# Mutating a nanobody against a Clp protease subunit

A glutamate on one of the target's β-strands stands out at this site: it hydrogen-bonds to the backbone of two consecutive residues in the starting nanobody's CDR3. The target is the proteolytic subunit of an ATP-dependent Clp protease from the Parcubacteria group, possibly just one domain of it.

Target: MNSYIVFTAGVDKITAAKLRAAVTDAFNSGVKEITIFISSNGGDVFEGLGIAAFIRALEVPVVTHNIGQIDSVANVIFAAGKERLASPNSSFLFHGVVMNFEKVSLLESQLEEQLTNVKRLKESMATNYSSYTGVPVRVVNDLMAKGGGGFLSAKEALVLKIIDSIEDPIIPTGVNVISIGNS

Starting nanobody: QVQLVESGGGLVQAGGSLRLSCAASGRTFGIGIMAWFRQAPGKEREFVAAVKRNGATDYADSVKGRFTISRDNAKNTVFLQMNSLKPEDTAVYYCAASEGYVLRRGGSYYDYWGQGTQVTVSS

This is the structural model for those sequences.
């Protein structure tokens, strides 16, 4: 009847591939609704944006349900849900895009190029989040710009209309459940 | 594993009102949506109204403004207040429930069904 996916992992090429596969398998099985329970500190912006777009492309409704903390690009994956739920004690964390450098020397022009790329990724995240949730992009930008990160409780997310309801997670017996964790 | 029992049906004159109830029992913890359908003799079962656990509702165009669906989550009960009844509202009314969260009008999206209660509206 319904499929359930538990995504408690960071977002990288491996976990994104597993999440795409799980969603694809659920879609192909002919279920009427897919629920993704999410707790994630985010990660690869490119992979996260791709998953969100994939979820939005499905004609079977996807419910996203925050069961812990949703951070960074995982917020965009969450936003892609047709219905968006949060557990009472769950939270959302927003911050700017992080770029990691591993043992390299960079010219001034390369640093400027990387800053431009970071700004473009931040704009893409904010635009997609706003489009999916209906939250004004200025509000999303404000949450991402806070120095210590923009933190929202489930109740605050409800007031901002980021979520449709505060609900405990429920997985019935006898259903298909796929769990995706960190490696 | 969920049982639904309707009550409140009966005979009423056109322009009158009637209130249907449906009590759910068993493993009701996961019910996200409760709904009413109706079936007139010789016709296909049709959607009437649905309500989510959070109180959001959907109504068929033919009943909008006349019927009100509500639910008492503590009692696991859904109600249908039917006002300004017409002879065309005569049908067996079925309670339905789903563990899903997305409101849907198709009967195939509902997991559990009651036995129905007759509503007859006379001219």
């Amino acid at each position: 009847m319904n499929s359930y996916i538990v995504f408690t992992a960071g977002v990288d090429k491996i976990t994104a591939a597993k999440l795409r596969a799980a969603v694809t398998d659920a879609f192909n099985s002919g279920v009427k609704e897919i629920t993704i329970f999410i707790s994630s500190n985010g990660g690869d912006v490119f992979e996260g944006l791709g998953i969100a777009a994939f979820i939005r492309a499905l004609e079977v409704p996807v419910v996203t349900h925050n069961i812990g903390q949703i951070d960074s690009v995982a917020n965009v994956i969450f936003a892609a849900g047709k219905e968006r739920l949060a557990s009472p004690n769950s939270s959302f964390l927003f911050h700017g895009v992080v770029m990691n450098f591993e043992k390299v020397s960079l010219l001034e022009s390369q640093l400027e190029e990387q800053l431009t790329n970071v700004k473009r990724l931040k704009e893409s995240m904010a635009t997609n989040y706003s489009s999916y949730t209906g939250v004004p992009v200025r509000v999303v930008n404000d949450l991402m710009a806070k120095g210590g990160g923009g933190f929202l409780s489930a109740k605050e997310a409800l007031v901002l209309k980021i979520i449709d309801s505060i609900e405990d997670p429920i997985i019935p017996t006898g259903v298909n459940v796929i769990s995706i964790g960190n490696s | 594993q969920v049982q639904l029992v309707e009550s409140g049906g009966g005979l009423v004159q056109a322009g009158g009102s009637l209130r249907l109830s449906c009590a759910a029992s068993g493993r009701t913890f996961g019910i996200g949506i409760m709904a009413w359908f109706r079936q007139a003799p010789g016709k296909e079962r049709e959607f009437v109204a649905a309500v989510k656990r959070n109180g959001a509702t959907d109504y068929a165009d033919s009943v909008k403004g006349r019927f009100t669906i509500s639910r008492d989550n503590a009692k696991n009960t859904v109600f249908l207040q039917m006002n300004s009844l017409k002879p065309e509202d005569t049908a067996v009314y079925y309670c339905a429930a789903s563990e899903g969260y997305v409101l849907r009008r198709g009967g195939s999206y509902y997991d559990y069904w009651g036995q129905g209660t007759q509503v007859t509206v006379s001219s």

The binding verdicts rest on predicted interfaces, so structures and outcomes alike are computed rather than measured. Numbering runs sequentially along each chain, with no antibody scheme. Each candidate is built on the working design, the best so far, and replaces it only by ranking higher.

## K52→N

The binder's K52, in CDR2, forms a salt bridge with target E83. By the model's reckoning, the asparagine variant is a weaker binder than the working design. It has no reliable pose, so there are no new contacts to read. Asparagine is short and neutral, and probably cannot replace a lysine reaching for a carboxylate.

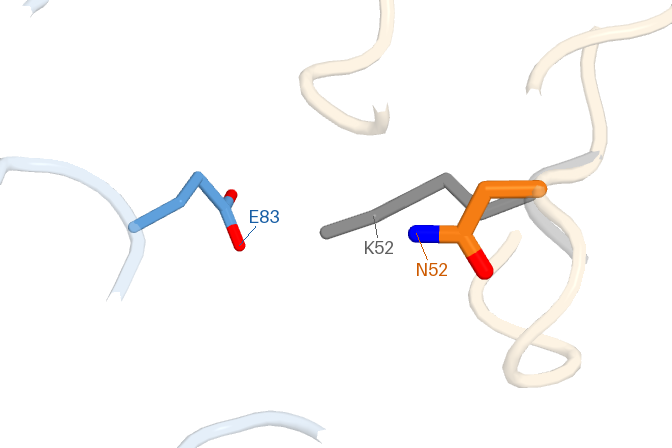
K52→N laid onto the earlier pose, with the old side chain gray, the new one orange and target E83 blue. Dashes in these pictures mark polar contacts in a single prediction; some don't hold up in repeat predictions, and the text doesn't count them.

## V102→L

In CDR3, V102 hydrogen-bonds through its backbone to target E33 and packs against P61 and E83. This candidate is predicted to bind less tightly, and its placement is uncertain. Leucine lacks valine's β-branch, which may help keep this backbone extended alongside the target's strand.

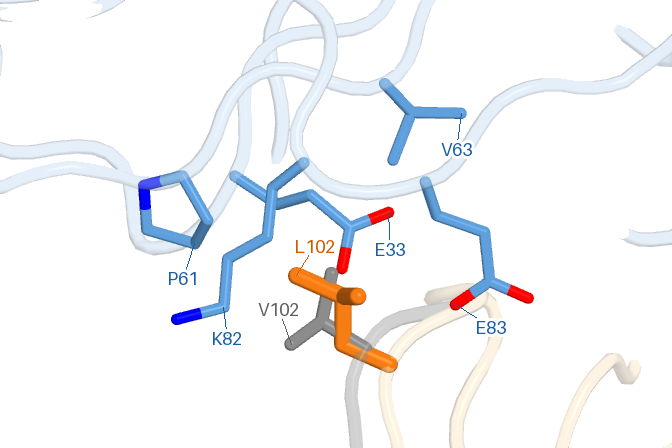
V102→L with target E33, P61, V63, K82 and E83.

## R53→H

R53, in CDR2, makes a salt bridge with target E167. Scoring the histidine variant suggests poorer binding. The model cannot dock it convincingly, perhaps because a shorter, mostly neutral side chain is a poor partner for this acidic edge.

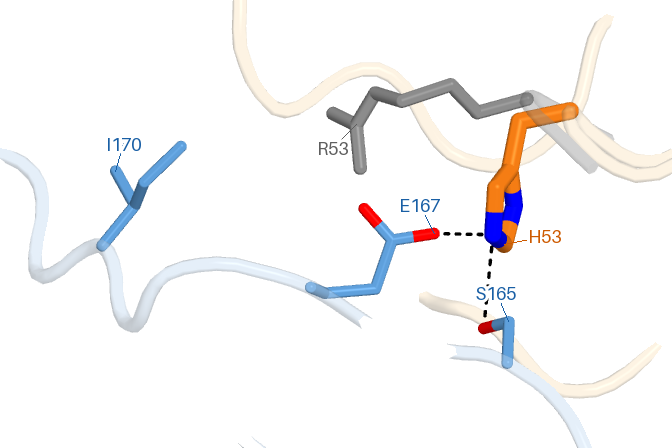
R53→H with target S165, E167 and I170.

## R53→Y and Y101→F

This candidate changes R53, the partner of target E167, and CDR3's Y101, which lies against target V63 and L85 and makes a backbone hydrogen bond to E33. The model rates it a far weaker binder and finds no dependable pose. A charge and a hydroxyl disappear together, so this candidate cannot apportion the blame.

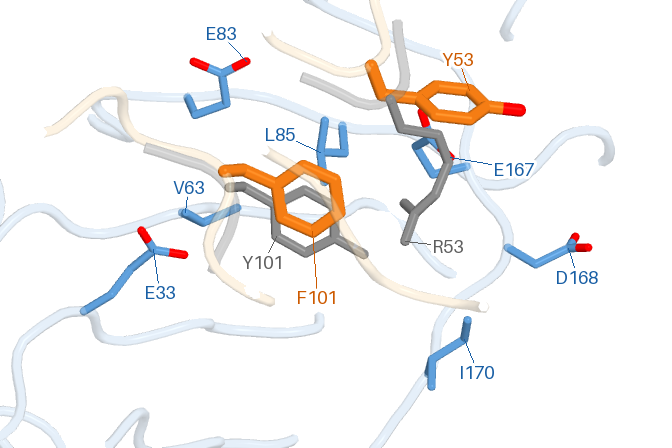
R53→Y and Y101→F with target residues including E33, V63, L85 and E167.

## R53→G

Here the side chain that pairs with target E167 is removed entirely. The variant is expected to bind less tightly, again without a settled pose. Since glycine cannot crowd anything, the loss likely reflects something arginine supplies, such as charge or reach.

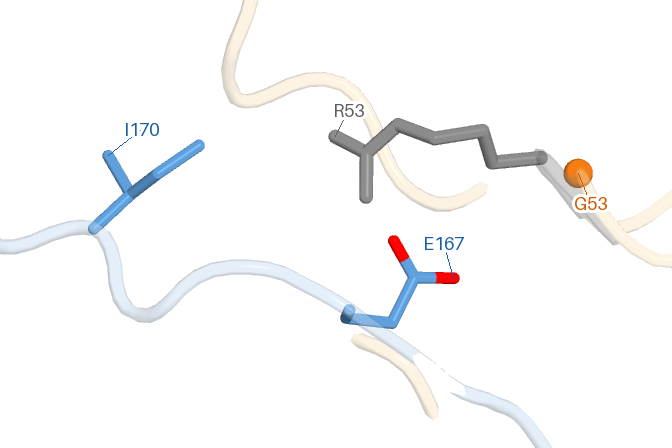
R53→G with target E167 and I170.

## R53→K

Lysine now replaces the arginine bridging to target E167. The prediction suggests essentially unchanged binding, and the working design keeps R53. Lysine only grazes E167, so a long, positive side chain seems to matter more than that particular salt bridge.

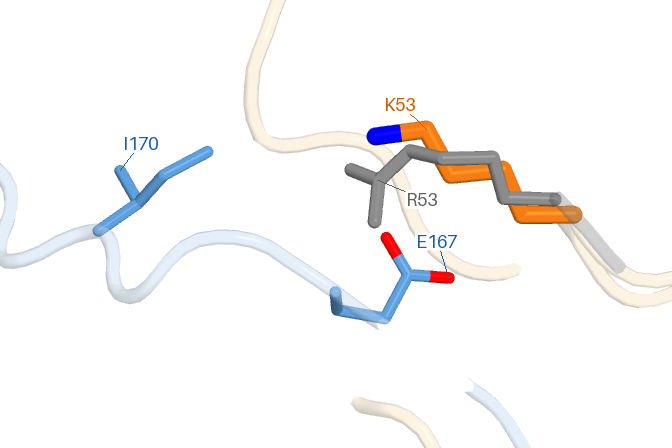
R53→K with target E167 and I170.

## G100→L

G100, in CDR3, only brushes target N2 and E33. By the model's reckoning, the leucine variant is a stronger binder, and it becomes the working design. L100 rests against target M1, K32 and E33. Even charged residues have nonpolar stems, and leucine plausibly covers surface that glycine leaves bare.

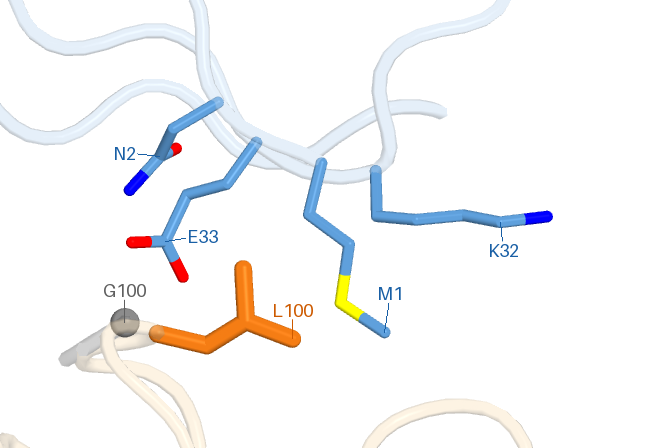
G100→L with target M1, N2, K32 and E33.

## V102→I and D111→W

Both positions are in CDR3. V102 has its backbone bond to target E33 and touches P61, K82 and E83, while D111 now lies against target M1. The double variant is predicted to bind more tightly, and both mutations are carried forward.

I102 keeps the backbone bond and packs against target E33, P61, V63 and E83, and W111 stays on M1. Elsewhere, binder R53 gains contact with target I170, and binder R104 trades packing on P61 for a salt bridge with E33. Isoleucine adds bulk while keeping the β-branch that leucine lacks, which may suit this spot, but neither mutation can be credited alone.

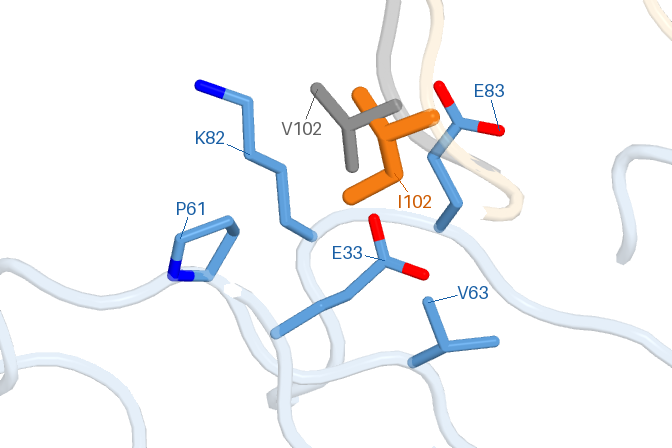
V102→I with target E33, P61, V63, K82 and E83.

## R53→I

In the working design, R53 leans on target I170. Scoring isoleucine here suggests much poorer binding, with no trustworthy pose. A hydrophobic neighbor evidently does not guarantee that a hydrophobic replacement fits, and length and positive charge remain the likeliest requirements.

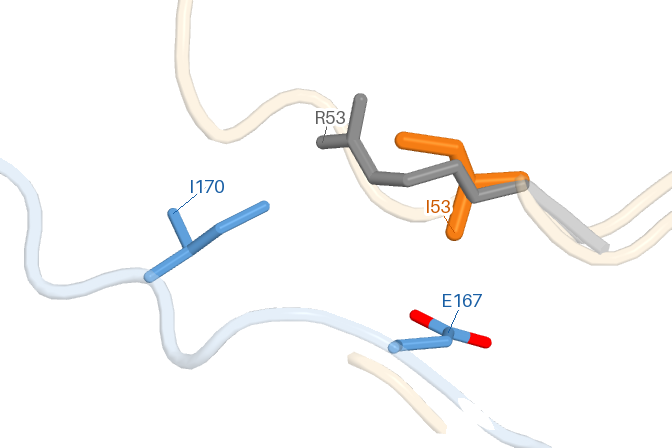
R53→I laid onto the earlier pose, with target E167 and I170.

## Y109→R

CDR3's Y109 packs against target K32. The model judges the arginine variant a far weaker binder and cannot place it with confidence. An aromatic ring can cradle a lysine, whereas a second positive charge would presumably repel it.

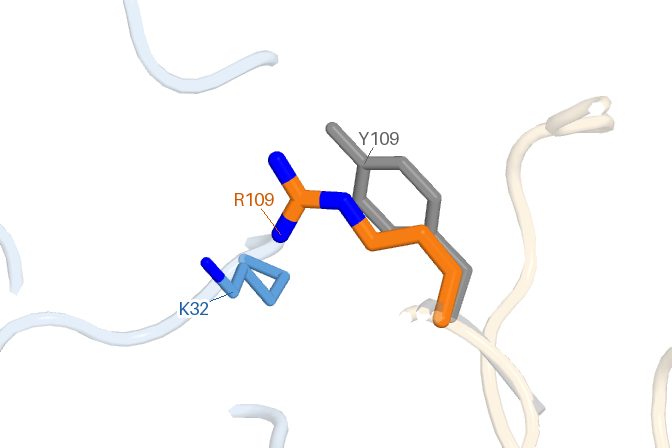
Y109→R laid onto the earlier pose, with target K32.

## R27→G and N54→P

R27, in CDR1, makes glancing contact with target T173, and N54, in CDR2, sits against target S165. This candidate is expected to bind much less tightly and has no clear pose. Glycine could loosen one loop and proline could distort the other, but their effects cannot be separated.

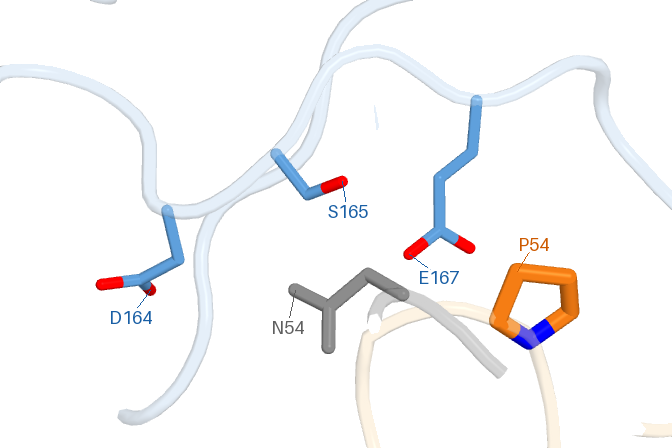
N54→P with target D164, S165 and E167.

## Y101→F

Y101 now packs against target V63, E83, L85 and E167, and hydrogen-bonds to E167 as well as through its backbone to E33. The prediction for phenylalanine points to much poorer binding, with no credible pose. Only the hydroxyl is removed, which argues that its hydrogen bonding is important. This mutation might also account for much of the loss in the earlier pairing with R53→Y.

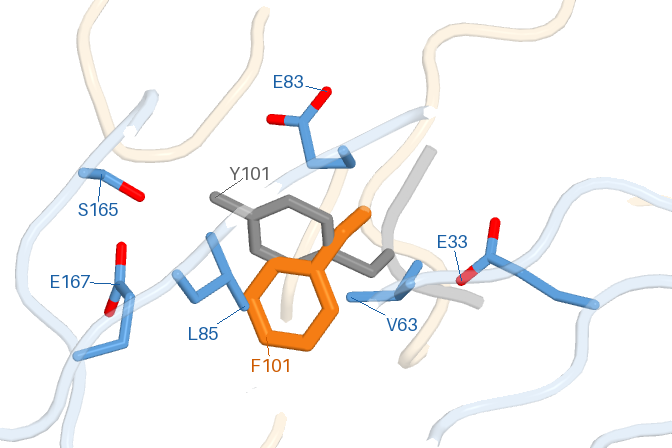
Y101→F with target E33, V63, E83, L85, S165 and E167.

## L100→G

L100, lying against target K32 and E33, reverts to glycine. By the model's reckoning, this is a far weaker binder, so leucine stays.

G100 again scarcely reaches target N2 and E33, and the interface shifts. Binder F29 leaves P172, R53 moves from I170 to E167, and Y101 loses its hydrogen bond to E167. New contacts from binder E99 to P172 and I102 to K82 apparently fail to compensate. Leucine thus seems to help seat the whole binder.

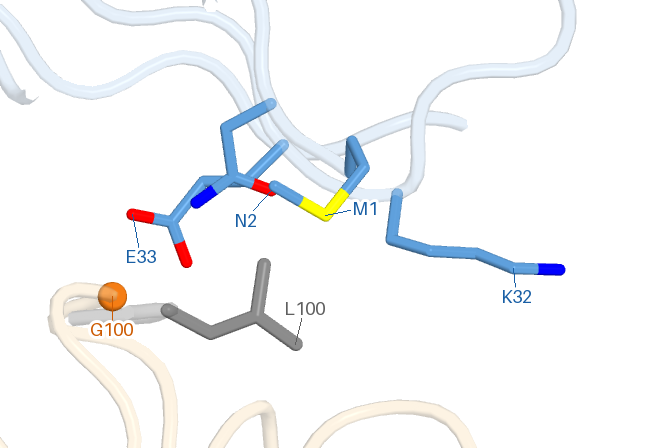
L100→G with target M1, N2, K32 and E33.

## F29→H and K52→L

F29, in CDR1, covers target I170 and P172, while K52 pairs with target E83. The variant is predicted to bind much less tightly, and its pose is unresolved. A more polar ring on a nonpolar patch could hurt, as could the lost charge. The latter would agree with K52→N, though neither mutation is isolated here.

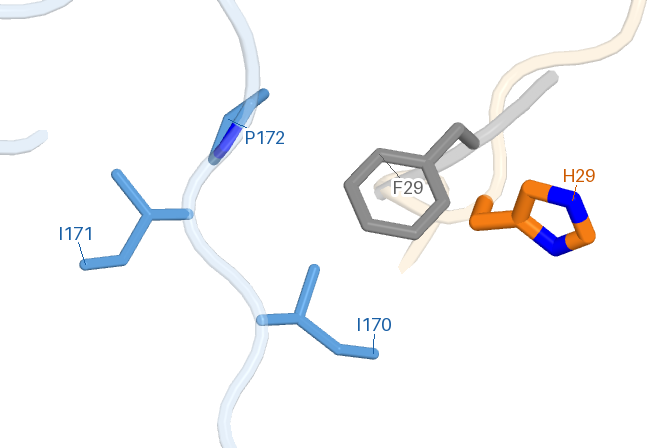
F29→H laid onto the earlier pose, with target I170, I171 and P172.

## G32→M

The binder's G32, in CDR1, has no consistent contact with the target. Scoring methionine suggests better binding, and this becomes the working design. M32 settles on target I170 and P172, and binder N54 gains a hydrogen bond to E167. The flexible, nonpolar side chain probably fills unused space against that loop.

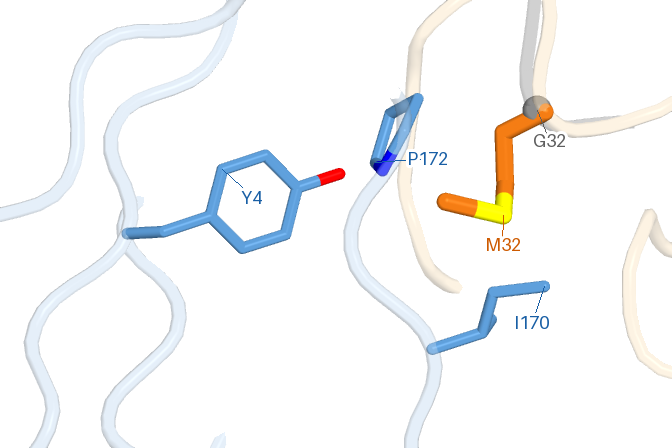
G32→M with target Y4, I170 and P172, the old binder laid onto the new pose.

## Y101→S and R104→L

Y101 now contacts target Y4, T35, F37, V63, L85 and I170, with a hydrogen bond to H65 and its backbone bond to E33. R104, also in CDR3, only skims target E33, P61 and E83. The model makes this variant a far weaker binder, with no firm pose. Losing the well-packed ring is the likelier cause, as serine offers a hydroxyl without the reach, but R104→L may contribute.

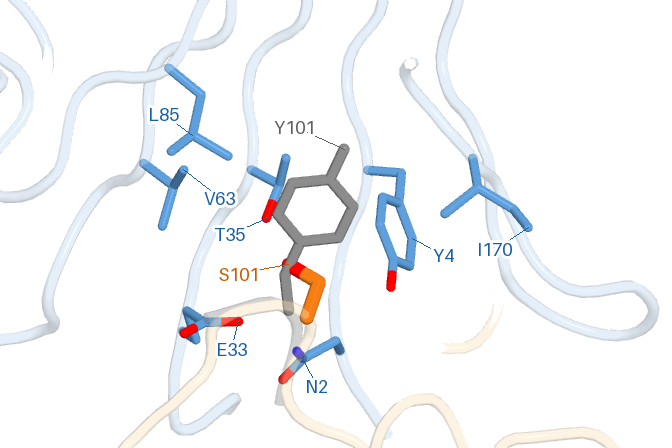
Y101→S laid onto the earlier pose, with target residues including Y4, T35, V63, L85 and I170.

## The final design

The best design overall carries G32→M, G100→L, V102→I and D111→W. It is predicted to bind far better than the start, with moderate confidence in the modelled interface.

Final nanobody: QVQLVESGGGLVQAGGSLRLSCAASGRTFGIMIMAWFRQAPGKEREFVAAVKRNGATDYADSVKGRFTISRDNAKNTVFLQMNSLKPEDTAVYYCAASELYILRRGGSYYWYWGQGTQVTVSS

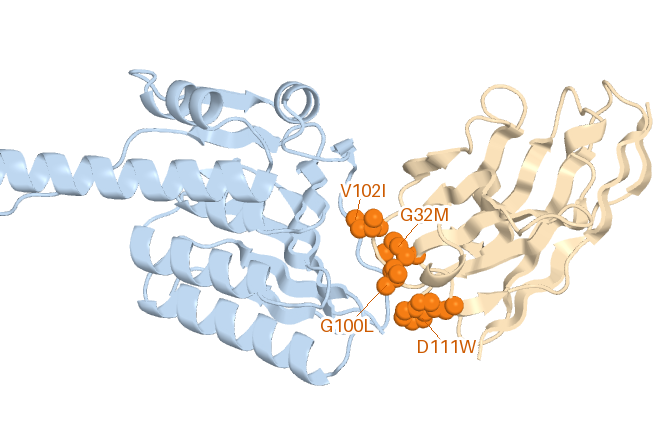
The final complex, with the target pale blue, the binder pale orange and the side chains that differ from the start as orange spheres.

## What this target wants

The predictions favor a tyrosine at binder position 101, with its ring on the target's strands around V63 and L85, its hydroxyl near a polar partner (finally H65) and its backbone bonded to E33. Beside it they favor leucine at 100, against target K32 and E33, and a β-branched residue at 102. Tryptophan at 111 is supported only together with I102.

The target's I170 and P172 suit nonpolar cover, as methionine at binder position 32 provides. The acidic edge around target E83 and E167 favors long, positive side chains at binder 52 and 53, even as their partners shift. In the final model K52 pairs with E167, N54 hydrogen-bonds to E167 and the D168 backbone, and R53 lies on I170 and P172.

The predictions argue against neutral replacements at binder 52 or 53, glycine at 100, phenylalanine at 101, leucine at 102, and arginine at 109, where the tyrosine it replaces meets target K32.